User: What surface does my nanobody cover on its target, an HTH HARE-type domain-containing protein from Bacteroidota?

Target: MVEKREYVKRLGVFLHQNGTTMSITELADHLKRNHFKTDSGADYEGGRGTYGFISTTYDWLVAQGQQAEADSVAKAFTKPDGSYAY

Starting nanobody: QVQLQESGGGLVQAGGSLRLSCAASGSSISDDVMGWYRQAPGKQREFVAISIEEGTLEAGSVKGRFTISRDNAKNTVYLQMNSLEPEDTAVYYCNVQEGFRIYWGQGTQVTVSA

Expert: A mostly helical patch. The target's Tyr7, Leu11, Phe14 and Met22 offer hydrophobic surface, alongside polar Arg10, Gln17, Asn18, His30 and Arg33. Numbering runs sequentially along each chain, without an antibody scheme. All structures and outcomes here are computed predictions, untested by experiment.

User: Can the I52K variant out-bind the starting design?

Expert: No, it is predicted to fall short. Ile52, in the binder's CDR2, rests against the target's Tyr7, Arg10 and Leu11. With lysine, no reliable pose emerges, plausibly because a positive charge suits neither the hydrophobic patch nor the arginine.

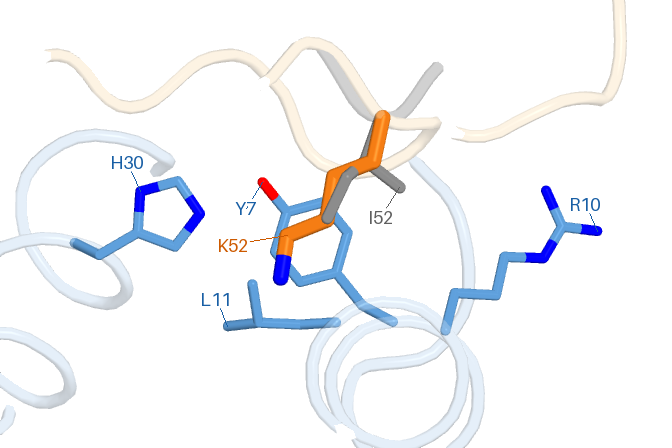
I52K laid onto the earlier pose, with the old side chain gray, the new one orange, and target Tyr7, Arg10, Leu11 and His30 blue. Each close-up shows one of several predicted models, with close polar atoms joined by dashes; a bond that most other predictions lack is treated as absent in the text.

User: Should I expect G35V to leave binding intact, or change it?

Expert: Expect a change for the worse. Gly35 in CDR1 only grazes the target's Phe14, and the valine variant has no dependable placement. There may be too little room for a branched side chain.

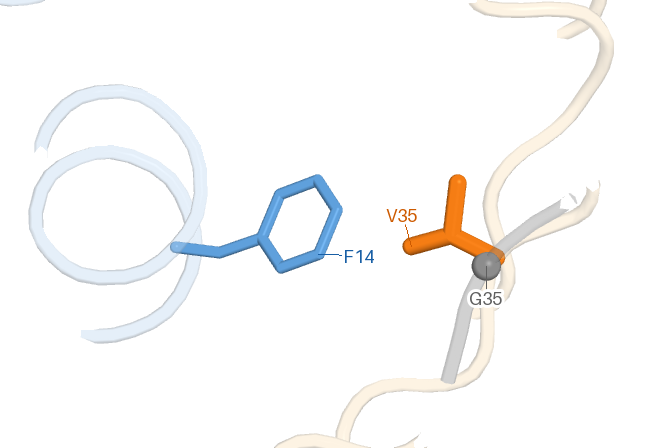
G35V beside target Phe14.

User: Any binding benefit from I50L, I52E and T56S together?

Expert: None; they are a predicted liability. In CDR2, Ile50 meets target Phe14, Ile52 covers the patch around target Leu11, and Thr56 has a backbone hydrogen bond with target His30. The variant's pose is uncertain. Charge at 52 is again a suspect, but this step cannot separate the mutations.

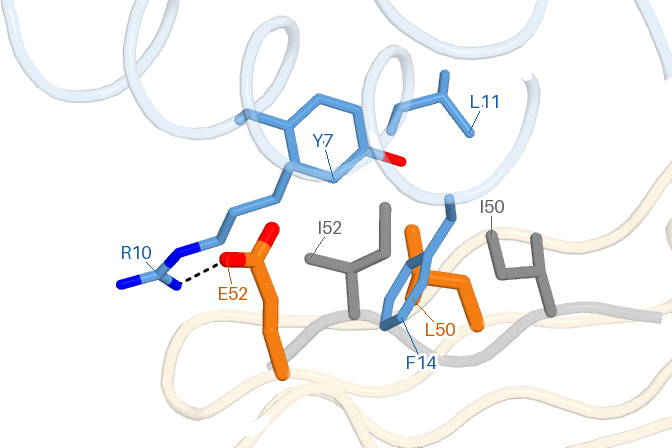
I52E and I50L near target Tyr7, Arg10, Leu11 and Phe14.

User: Would T56S alone make the binder better?

Expert: Probably not; it looks unchanged. Serine keeps the backbone hydrogen bond with target His30, suggesting that threonine's methyl group adds little. The starting sequence remains the best design so far.

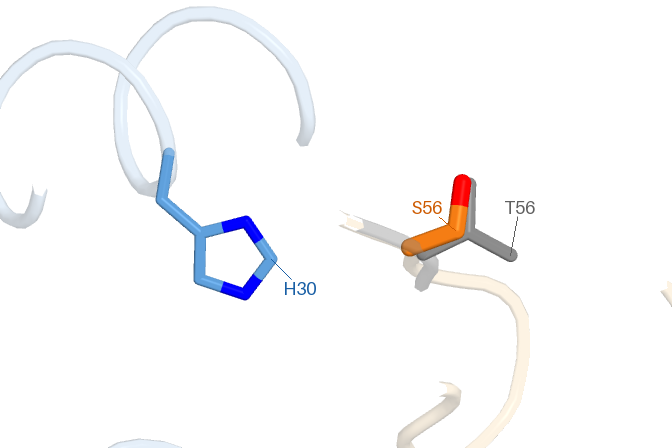
T56S beside target His30.

User: Can the F100N variant out-bind it?

Expert: Yes, it is predicted to. Phe100 in CDR3 lies against target Val13, Gln17, Ala68 and Glu69; asparagine trades that packing for a backbone hydrogen bond with Gln17. The binder's Gln97 switches from packing against Gln17 to hydrogen bonding with it, while its Glu53 and Ile102 reach target Tyr7 and Phe14, respectively. A small polar residue may suit this partly polar spot. F100N carries forward.

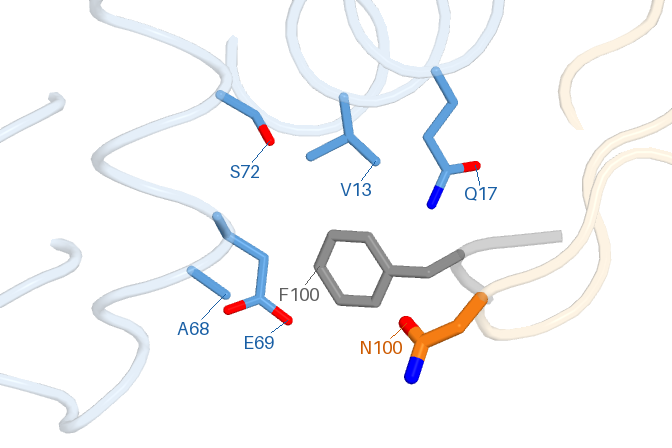
F100N among target Val13, Gln17, Ala68 and Glu69.

User: Should I expect I52F to preserve binding, or change it?

Expert: Change it, much for the worse, in the prediction. Isoleucine fits against target Tyr7, Arg10 and Leu11, whereas phenylalanine leaves the complex unsettled. Both are hydrophobic, so the ring's shape may fit poorly among its present neighbours.

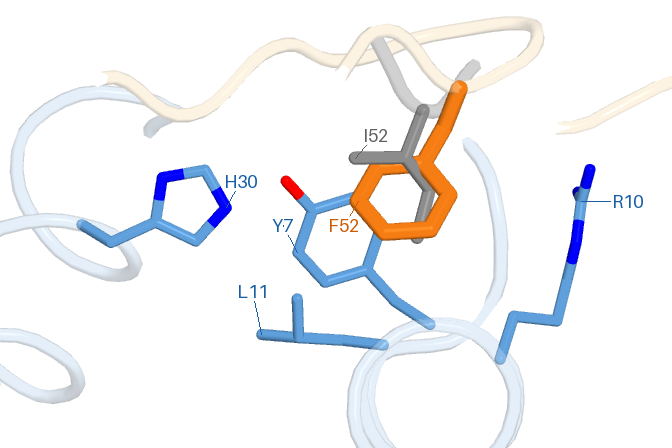
I52F near target Tyr7, Arg10, Leu11 and His30.

User: Any binding benefit from L57I?

Expert: Yes, a large predicted benefit. Leu57 in CDR2 touches target Met22 and His30. Isoleucine keeps both and adds target Leu11, although the binder's Tyr37 stops packing against target Thr20. Branching closer to the backbone seems to fit this hydrophobic surface better at the same size. L57I joins F100N.

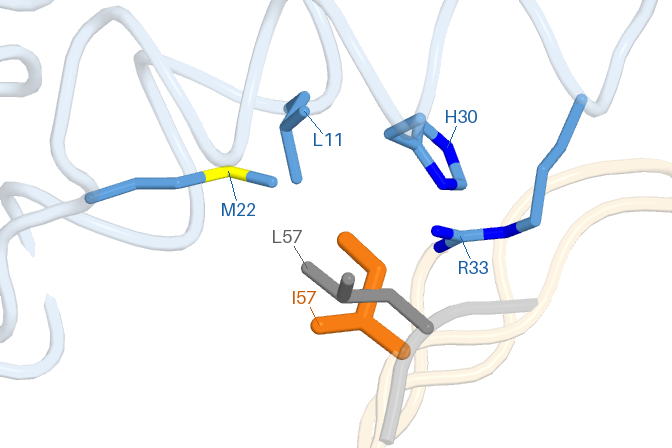
L57I among target Leu11, Met22, His30 and Arg33.

User: With Ile57 in place, would I52F make the binder better?

Expert: Probably not; it looks far worse. Isoleucine's contacts with target Tyr7, Arg10 and Leu11 again give way to an uncertain pose. L57I apparently does not help accommodate the ring.

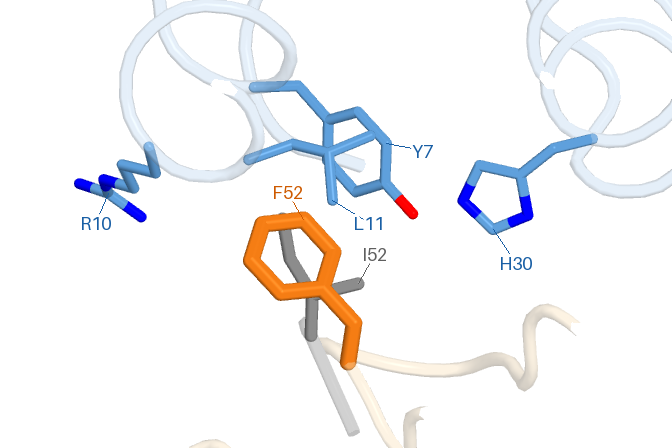
I52F with target Tyr7, Arg10, Leu11 and His30.

User: Can the Q97L variant out-bind the best design so far?

Expert: Yes, by prediction it can. At this CDR3 position, both glutamine and leucine touch target Val13 and Phe14, and leucine's hydrocarbon is probably the better match for those nonpolar partners. The binder's Asn100 also gains a hydrogen bond to target Glu69. Q97L is kept.

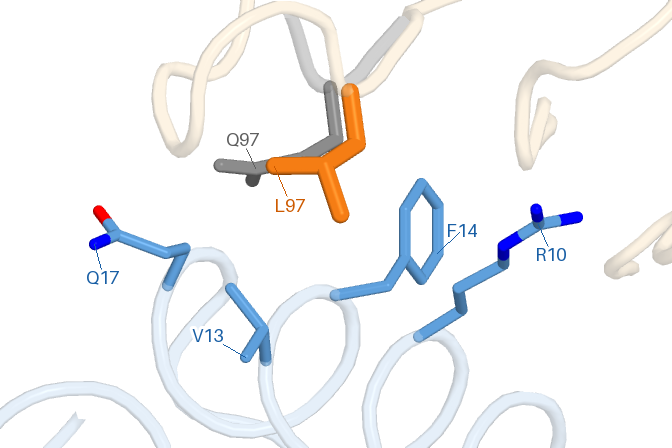
Q97L near target Arg10, Val13, Phe14 and Gln17.

User: On that background, should I expect I52F to leave binding intact?

Expert: No, expect a large change for the worse. This time there is a pose: phenylalanine keeps isoleucine's contacts with target Tyr7 and Leu11 and adds His30. The binder's Tyr37 replaces its Phe47 in packing against target Thr20, while its Ile50 loses target Leu11 and its Glu53 loses target Val2. The ring seems to fit at its neighbours' expense.

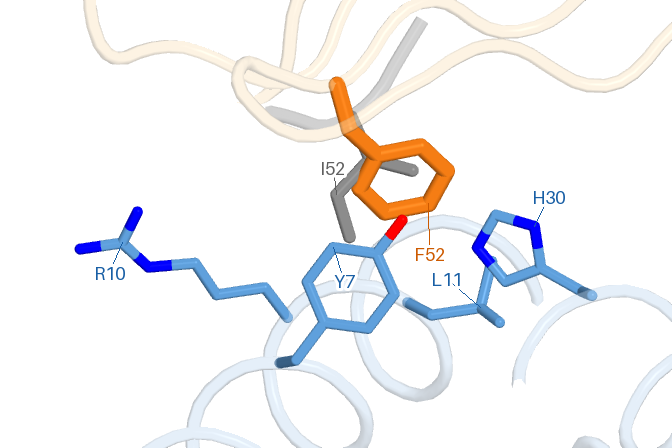
I52F alongside target Tyr7, Arg10, Leu11 and His30.

User: Any binding benefit from I52M, I57R and L97S?

Expert: None; the set is a severe predicted liability. The binder's Ile52 and Ile57 share target Leu11, and its Leu97 covers target Val13 and Phe14. The variant cannot be placed reliably. Adding charge at 57 and shrinking 97 could both undermine hydrophobic packing, though neither is isolated.

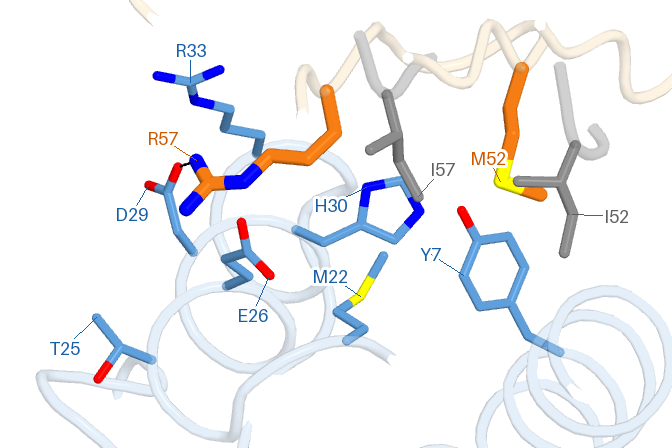
I57R and I52M near target Tyr7, Met22, Glu26, His30 and Arg33.

User: Would V33W, I50F and I52F make the binder better?

Expert: Probably not; it looks far worse. The binder's Val33, Ile50 and Ile52 together cover target Tyr7, Arg10, Leu11 and Phe14. With three aromatics there, no convincing complex forms, perhaps through crowding.

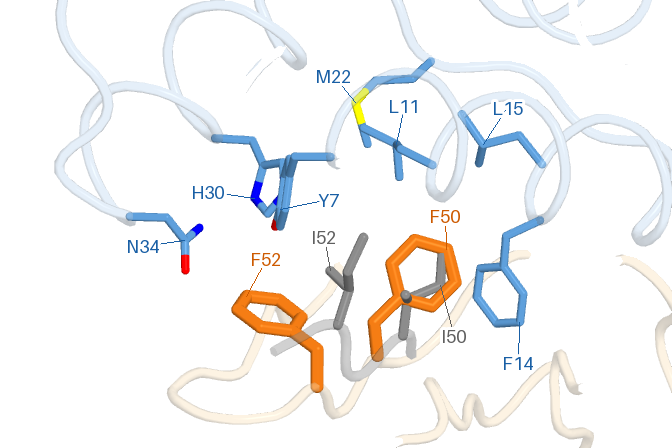
I52F and I50F near target Tyr7, Leu11, Phe14 and His30.

User: Can a variant with I52F, E53L and I57M out-bind the best design so far?

Expert: Yes, it is predicted to. Phe52 keeps target Tyr7 and Leu11, adding contact with Arg10 and a backbone hydrogen bond with Tyr7. Leu53 gives up glutamate's salt bridge to target Arg10 but still lies against Val2 and Tyr7. Met57 keeps target Met22, leaves Leu11 and His30, and reaches Glu26.

Elsewhere, the binder's Asp31 gains target Val2 and a backbone hydrogen bond with Arg10, its Val33 takes over from Ile50 against target Leu11, and its Ile102 loses target Asn18. Since I52F alone fares badly, the new neighbours may let the ring settle differently, but the credit belongs to the combination. All three carry forward.

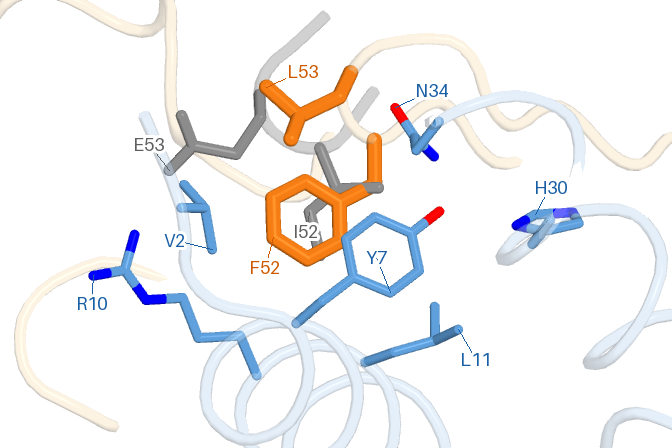
I52F and E53L among target Val2, Tyr7, Arg10 and Leu11.

User: Should I expect E54W, V96L and L97M to leave binding intact, or change it?

Expert: Expect it to become much worse. The binder's Glu54 lies against target Arg33 and Asn34, with a backbone hydrogen bond to the latter. Its Val96 only brushes target Phe14, while Leu97 covers target Arg10, Val13 and Phe14. The variant lacks a trustworthy pose. Replacing an acid beside arginine with a bulky ring may hurt, but so may the other mutations.

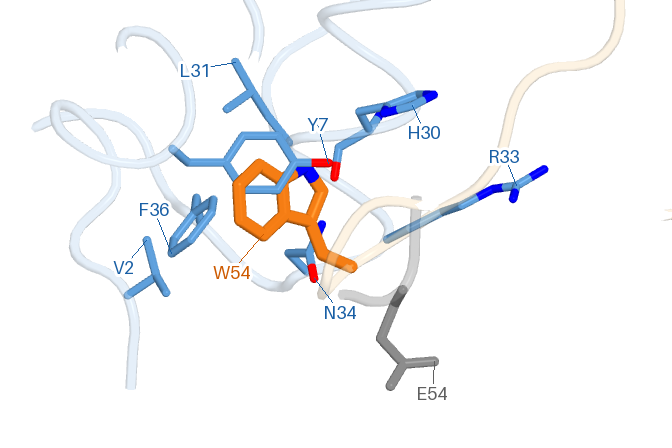
E54W laid onto the earlier pose, near target His30, Arg33 and Asn34.

User: Any binding benefit from N95Y?

Expert: None; it is a major predicted liability. Asn95 in CDR3 touches target Phe14 and hydrogen bonds to target Asn18. Tyrosine leaves the placement unresolved; it is probably too long to reproduce that bond in the same space.

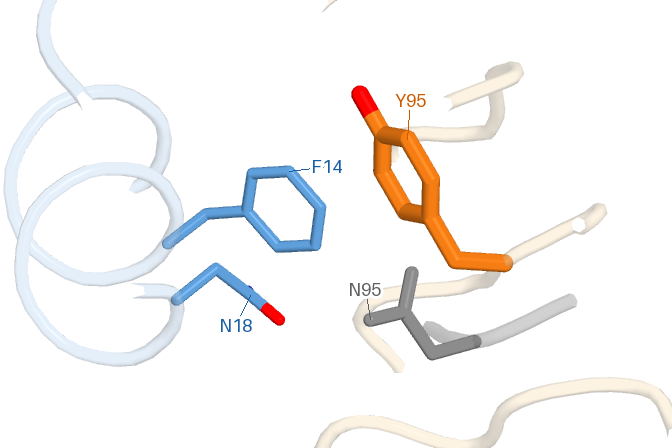
N95Y beside target Phe14 and Asn18.

User: Would I50L, L97H and R101G make the binder better?

Expert: Probably not; it looks worse. Leu50 keeps target Phe14 and adds Leu11, but His97 loses target Arg10 and Val13, retaining only Phe14. Arg101 hardly reaches target Gln17, and glycine makes no lasting contact. The binder's Val33 loses target Leu11, its Tyr37 loses Phe14, and its Asn100 loses the backbone hydrogen bond with Gln17. Thinner coverage of this helix may explain the result, with no single mutation clearly responsible.

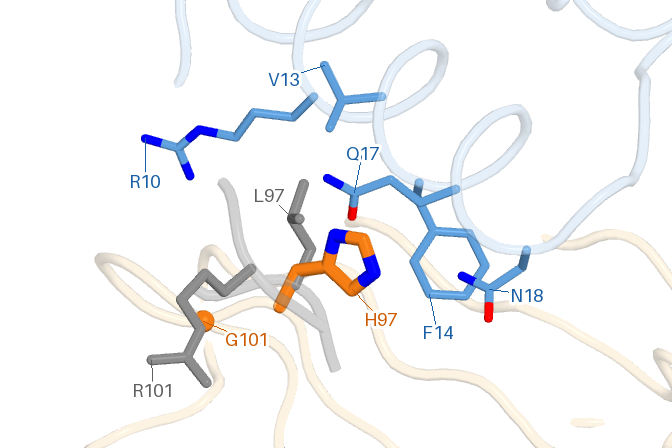
L97H and R101G near target Arg10, Val13, Phe14 and Gln17.

User: Which design is best overall?

Expert: The one carrying I52F, E53L, L57M, Q97L and F100N, predicted to bind far better than the start, with a confidently modelled interface.

Final nanobody: QVQLQESGGGLVQAGGSLRLSCAASGSSISDDVMGWYRQAPGKQREFVAISFLEGTMEAGSVKGRFTISRDNAKNTVYLQMNSLEPEDTAVYYCNVLEGNRIYWGQGTQVTVSA

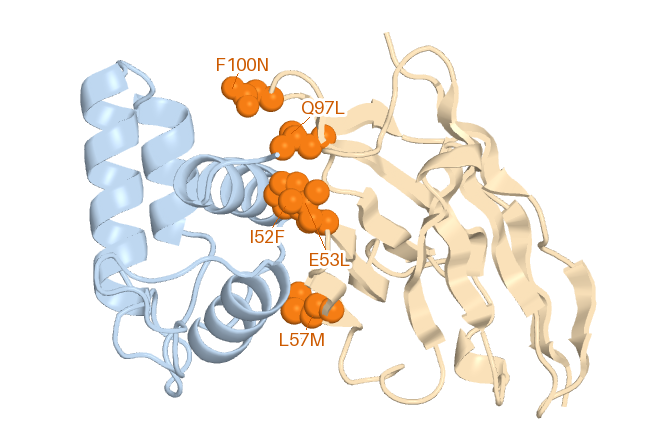
The final complex, with the target pale blue, the binder pale orange and side chains that differ from the start as orange spheres.

User: What does this target want from a binder?

Expert: The predictions favor hydrophobic cover for the target's Tyr7, Leu11, Val13 and Phe14, supplied by binder Val33, Tyr37, Ile50, residue 52 and Leu97. In CDR2 they favor matched sets: isoleucines at 52 and 57 or, better, Phe52 with Leu53 and Met57.

Around that core they favor small hydrogen-bonding residues: binder Asn95 facing target Asn18, Asn100 facing target Gln17 and Glu69, and threonine or serine at 56 facing target His30.

They disfavor charge at binder position 52, phenylalanine there on its own, and added bulk at 35 or 95. Arginine at 57, tryptophan at 54, serine or histidine at 97, and aromatics at 33 and 50 also look risky, though that evidence comes only from combined mutations.